User: The target's only tryptophan sits in a loop beside the binding site. The protein belongs to peptidase inhibitor family I36 and comes from Actinomycetes.

Target: MSAISARVRPLRVAVPLAASIGLLLSTGSGTAQADTTADPATACPFSRTLCLFDQPDYNGARFTAQSLNPPTGVCVDLVEHGWGGTRARSAVNNAPQTPVLFAGSDCTGSPLPLSGNGLNASFTFDAKSVIVH

Starting minibinder: MSEEELVEEYEELKKLISERYGPLVAVINPRRKGEGPRFVFISEKYELTIDEDTYEIEKKKIV

A model of the two together, with the target as the first chain:
């Protein structure tokens, strides 16, 4: 009956410290616009890896793919992993070779090379597979 | 579980999987609807999906 758990849990909540943090928000950083576009190095911090994102500007859910046999390349099925169609909307590539999205399975059909110097901030492509190196 | 802990387990799993199923050629980590991180190891013969809670392996033969 003491409600001891309620006293402990709510009082531990950082709301009082958040009020102090809220006052610090008045410092007004001039880089606030960068907060709406993910930093590609932070969004895809993995070496030798392709990151696909389901929103533009490196936001949203992330799919990663890394070839363990570079530079040969490996074709990855996107449909069977829930990333087929136009789900991918941006990409960061940290692998040495340009990955290519493909409209067909098994890396067949129309290609879309993700060539923007490793950074592709916005695209729409109905993909079934991707080759990664 | 943190991403750092998952990476450590991923490296250990990669070793164990390659010993049992042969050399690996890729690893992917799709974020499926309603699921946390999920490792899929790819070899010449198999796609091997690891349930991160039970460590059960779902094997799919590549034709």
């Amino acid at each position: 009956m003491s409600a001891i758990s309620a006293r402990v849990r709510p009082l531990r909540v950082a709301v009082p410290l958040a009020a102090s943090i809220g006052l610090l928000l008045s410092t007004g950083s001039g880089t606030a616009q960068a907060d709406t576009t993910a930093d590609p190095a932070t969004a895809c911090p993995f070496s030798r890896t392709l990151c696909l994102f389901d929103q533009p500007d490196y936001n949203g859910a992330r799919f990663t793919a890394q070839s363990l046999n570079p530079p040969t390349g490996v074709c990855v099925d996107l449909v069977e992993h829930g990333w087929g169609g136009t789900r991918a909307r941006s990409a960061v590539n940290n692998a040495p070779q340009t990955p290519v999205l493909f409209a067909g399975s098994d890396c067949t059909g129309s290609p879309l090379p993700l060539s923007g110097n490793g950074l592709n901030a916005s695209f729409t492509f109905d993909a079934k597979s991707v080759i990664v190196h | 579980m943190s991403e750092e802990e998952l990476v450590e387990e991923y490296e250990e799993l990669k070793k164990l999987i390659s010993e049992r199923y042969g050399p690996l050629v890729a690893v992917i980590n799709p974020r499926r609807k309603g699921e946390g991180p999920r490792f899929v190891f790819i070899s010449e013969k198999y796609e091997l999906t690891i349930d991160e809670d039970t460590y059960e392996i779902e094997k799919k033969k590549i034709v």

How do they meet?

Expert: The binder's first strand pairs with the backbone of target T64, Q66 and L68, while binder I28 rests among target F63, A65, V76 and H81. Every structure, gain, loss and neutral result here is a computational estimate, not a measurement.

User: What does Y to Q at position 10, in the binder's first helix, do?

Expert: The modelled interface improves, making this mutant the running best. Y10 only grazes target Q66, whereas Q10 lies against target F46. The slimmer side chain may fit more easily, although binder I28 loses target A65.

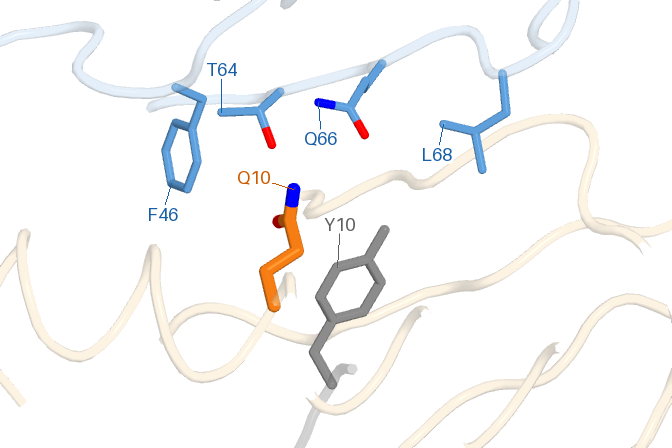
Y (gray) to Q (orange) at position 10, with target F46, T64, Q66 and L68 in blue. Here and below, any dashes link polar atoms that lie close in one sampled model; the text goes by what most predictions agree on, which may be fewer bonds.

User: And R to E at loop position 31?

Expert: Predicted binding is about the same, so the running best stays. R31 skims target A61 and R62. In a shifted pose, E31 packs against both and forms backbone-mediated hydrogen bonds with target R62, W83 and R87, yet these bring no clear benefit.

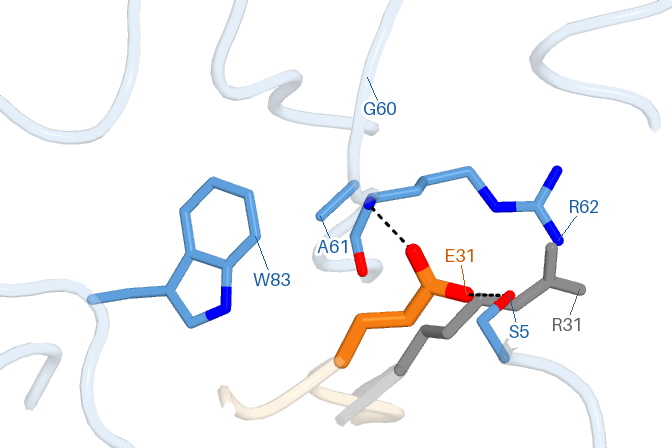
R to E at position 31, with target A61, R62 and W83.

User: What about V to S at position 25 and E to G at position 47, in the first and third strands?

Expert: This mutant is expected to be a far weaker binder. V25 covers target V74, and E47 lies near the like-charged target E80, but the mutant has no reliable pose to compare. Lost packing or a glycine-loosened strand could be responsible.

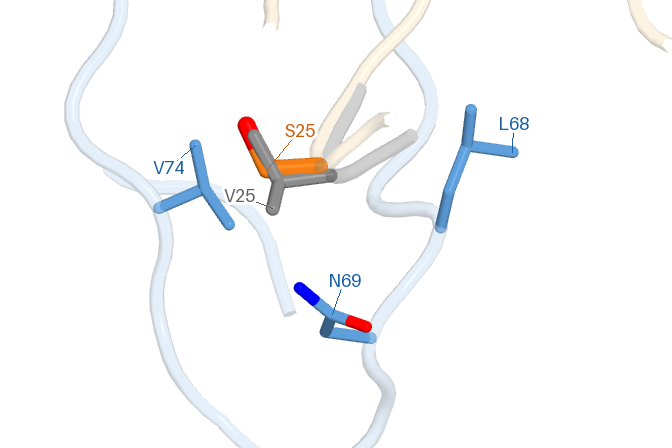
V to S at position 25, with target L68, N69 and V74.

User: Suppose it is V to K at position 25, with K to R at position 61 in the fourth strand?

Expert: The modelled interface improves, and both edits join the running best. Like valine, K25 pairs with target L68 and touches target V74, plausibly through its hydrocarbon stem. Position 61 has no lasting contact either way. Binder I28 regains target A65, but neither edit can be credited alone.

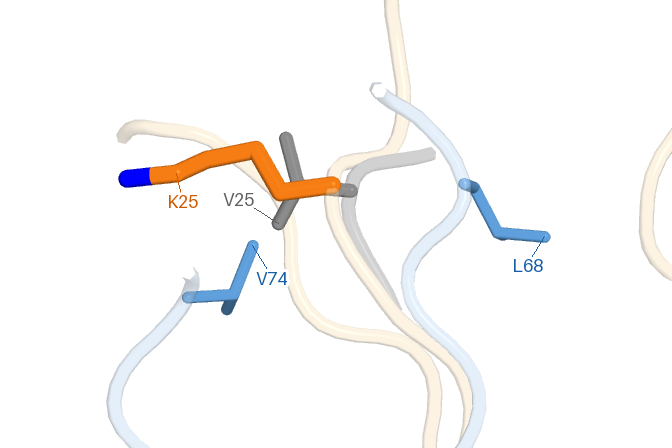
V to K at position 25, with target L68 and V74.

User: V to H at position 27 and V to R at position 40, in the first and second strands?

Expert: The modelled interface deteriorates sharply. H27 keeps valine's contacts with target Q66 and L68, and R40 adds a hydrogen bond to target H81. However, the pose moves and binder K25 leaves target V74, perhaps to accommodate the larger side chains.

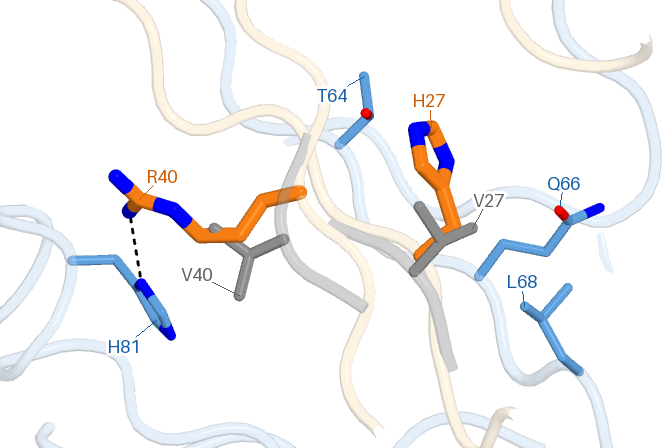
V to H at position 27 and V to R at position 40, with target Q66, L68 and H81.

User: What about Q to Y at position 10 with K to V at position 25?

Expert: A much weaker binder is expected. Both starting residues return and the pose shifts. Position 10 only brushes target Q66 on either side of this comparison, and position 25 keeps its partners, so local contacts don't explain the drop.

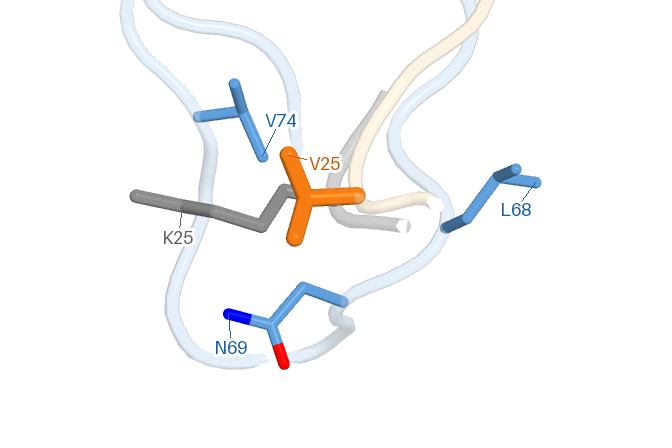
K to V at position 25, with target L68, N69 and V74.

User: Within the first strand, V to A at position 27 and N to D at position 29?

Expert: The modelled interface deteriorates. Backbone pairing with target Q66 and T64 survives, but binder I28 and P30 both lose target H81. A smaller side chain or a new charge may unsettle the neighbouring packing.

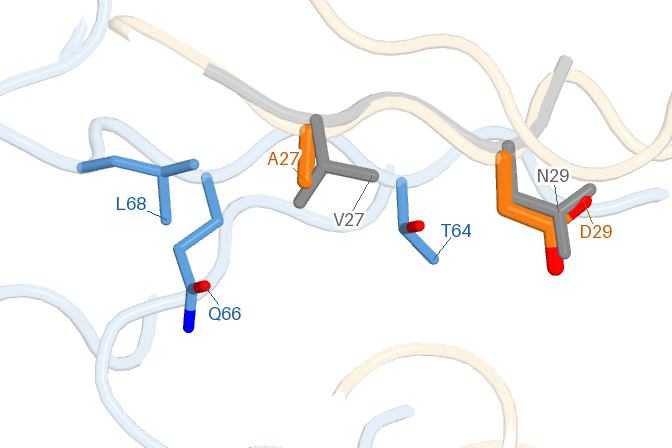
V to A at position 27 and N to D at position 29, with target T64, Q66 and L68.

User: How does R to L at position 31 fare?

Expert: It is expected to be a weaker binder. Leucine settles against target A61 and R62, where arginine makes little contact, but binder P30 loses its backbone hydrogen bond to target W83. The new packing may come at the expense of loop geometry.

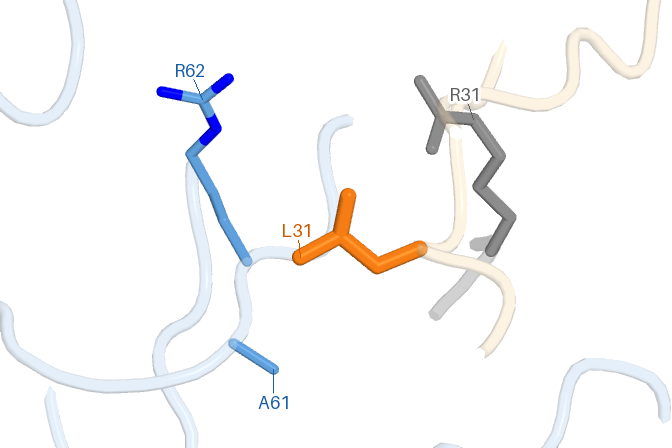
R to L at position 31, with target A61 and R62.

User: K to L at position 25, plus V to Y at position 27?

Expert: Here the modelled interface deteriorates. Both positions retain their contacts along target Q66, L68 and V74, while binder I28 loses target A65. More hydrophobic bulk apparently gains nothing on this stretch.

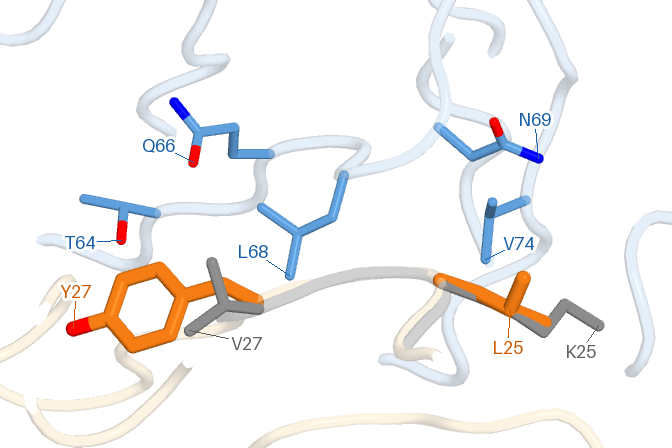
K to L at position 25 and V to Y at position 27, with target Q66, L68 and V74.

User: And K to V at position 25 with I to Y at position 28, on the same strand?

Expert: The modelled interface holds level, and the running best stands. V25 keeps lysine's partners, and Y28 occupies isoleucine's patch. The binder's helix gains contacts with target P45, F46 and Q66, possibly offsetting those that binder P30 and E47 lose with target H81.

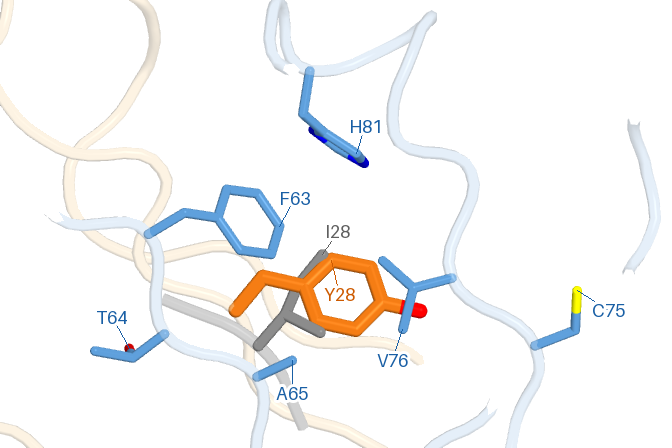
I to Y at position 28, with target F63, A65, V76 and H81.

User: What of E to N at position 3, in the first helix, and N to S at position 29?

Expert: This mutant is expected to be a stronger binder and becomes the running best. N3 keeps target P45 but gives up glutamate's salt bridge to target R62. S29 adds hydrogen bonds and packing at target T64, and binder R32 reaches target W83. A short hydroxyl side chain may suit the facing threonine, though neither edit is isolated.

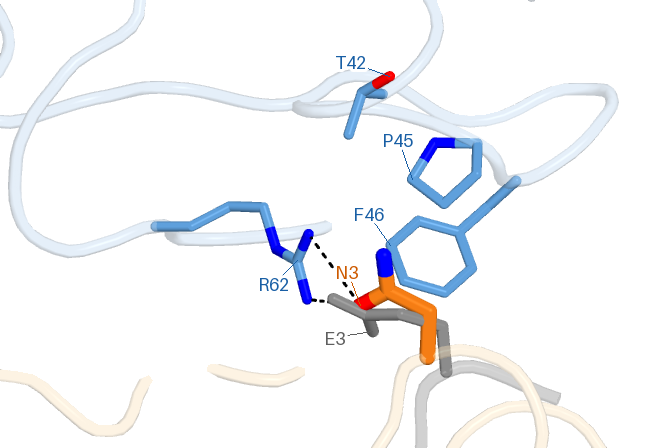
E to N at position 3, with target P45, F46 and R62.

User: What does I to Y at position 28 do alone?

Expert: The modelled interface deteriorates greatly. Tyrosine touches the same patch, but the pose changes and binder R32 loses target A61, W83 and its salt bridge to target D54. Given the earlier neutral pair, tolerance for this ring seems to depend on the surrounding sequence.

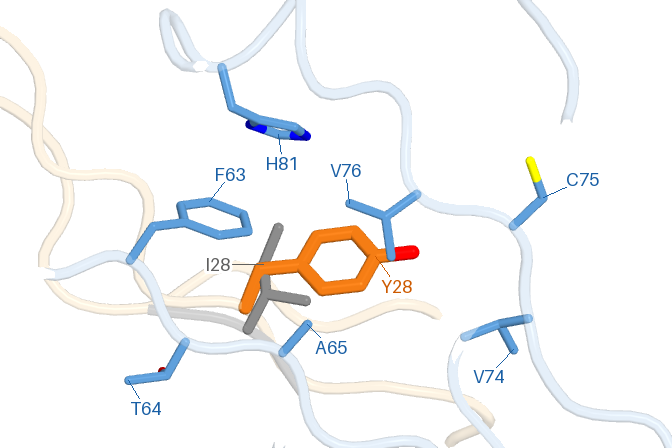
I to Y at position 28, with target F63, V74, V76 and H81.

User: K to Q at position 14 in the first helix, with E to K at position 58 in the fourth strand?

Expert: The modelled interface improves, so both edits carry forward. Q14 stays against target L68 without lysine's hydrogen bond to target Q66, and position 58 has no stable partner before or after. The pose adjusts, bringing binder N3 onto target F46 and binder A26 onto target V74, which may explain the gain.

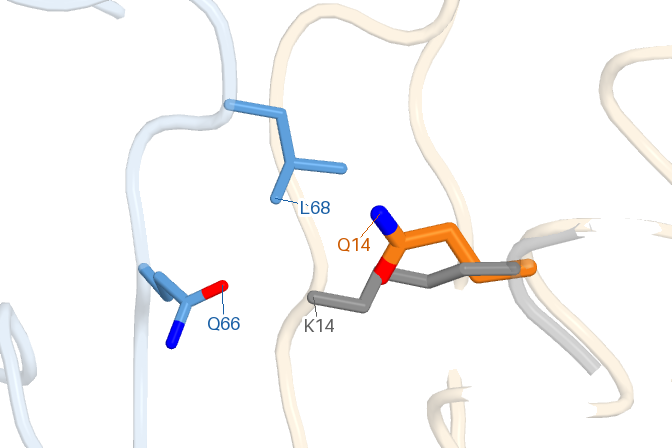
K to Q at position 14, with target Q66 and L68.

User: R to L at position 31, now with K to R at position 59 in the fourth strand?

Expert: A far weaker binder is predicted. Either residue at 31 merely grazes target R62, and neither at 59 holds onto the target. Binder R32 loses target D54, A61 and W83, again suggesting that leucine disturbs the loop.

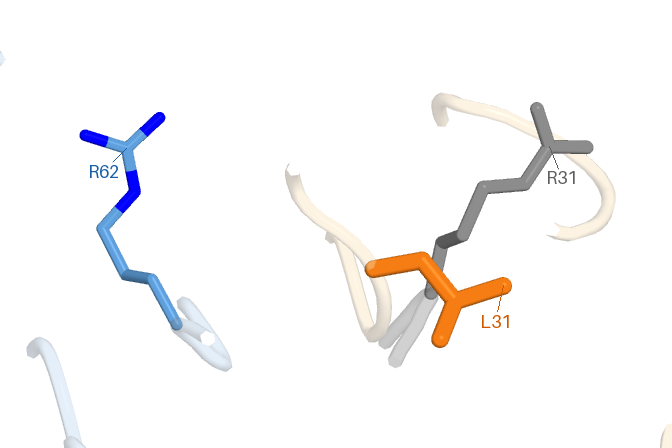
R to L at position 31, with target R62.

User: I to Y at position 28, together with S to T at loop position 43?

Expert: The modelled interface deteriorates markedly. Y28 keeps isoleucine's partners, and position 43 still has no persistent contact. The cost seems to lie nearby: binder K25 loses target V74, and binder P30 and R32 lose target W83.

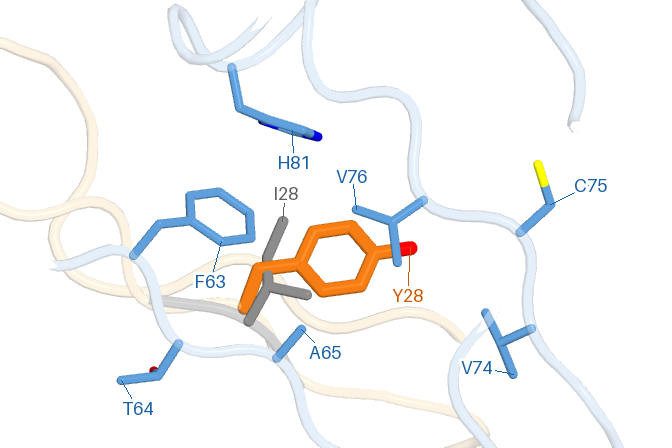
I to Y at position 28, with target F63, V74, V76 and H81.

User: And I to F at position 28 with P to I at loop position 30?

Expert: This is expected to be a much weaker binder. F28 loses target H81, while I30 keeps proline's packing but not its backbone hydrogen bond to target W83. The pose moves, and binder R32's salt bridge to target D54 breaks. Either the ring's bulk or the loss of proline's rigidity could contribute.

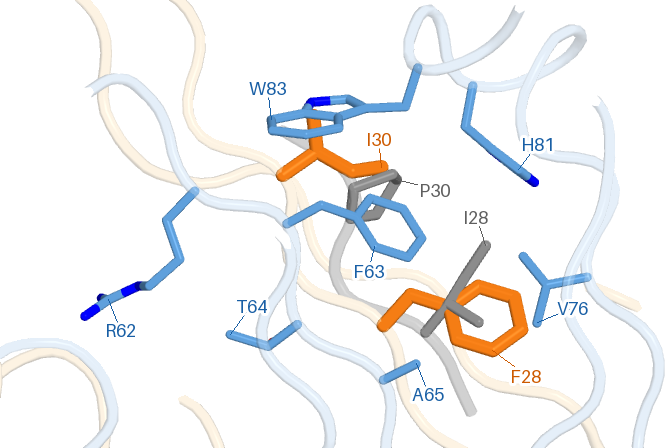
I to F at position 28 and P to I at position 30, with target F63, H81 and W83.

User: Which design is best overall, and what does this target want?

Expert: The best carries N3, Q10, Q14, K25, S29, K58 and R61. Its interface is confidently modelled, and it is expected to be a far stronger binder than the start.

Final sequence: MSNEELVEEQEELQKLISERYGPLKAVISPRRKGEGPRFVFISEKYELTIDEDTYEIKKKRIV

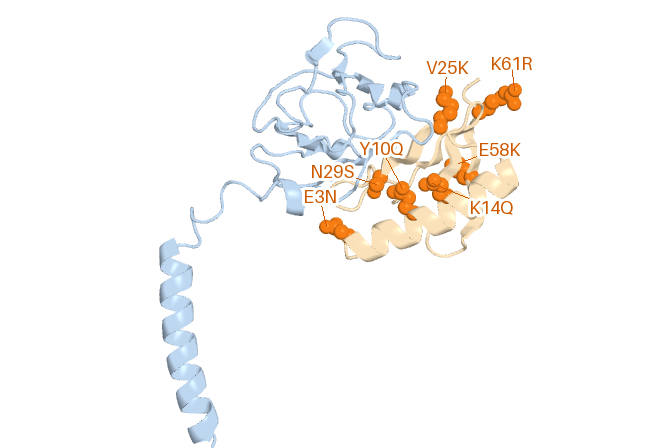
The final complex, with the target pale blue, the binder pale orange and side chains that differ from the start as orange spheres.

The predictions favor a binder strand at positions 25 to 29 paired with target T64, Q66 and L68. Its preferred side chains are long-stemmed K25 over target V74, compact V27 against target L68, branched aliphatic I28 in the patch around target F63, and small, polar S29 beside target T64. In the binder's loop, P30 and positively charged R32 hold target W83, with R32 also bridging to target D54. Neutral amides suit helix positions 3, 10 and 14. Several of these preferences rest on paired edits.

The predictions argue against aromatic rings at binder positions 27 and 28, leucine at 31, and serine at 25 combined with glycine at 47. Above all, they favor side chains that leave their neighbours' contacts along the strand and loop intact.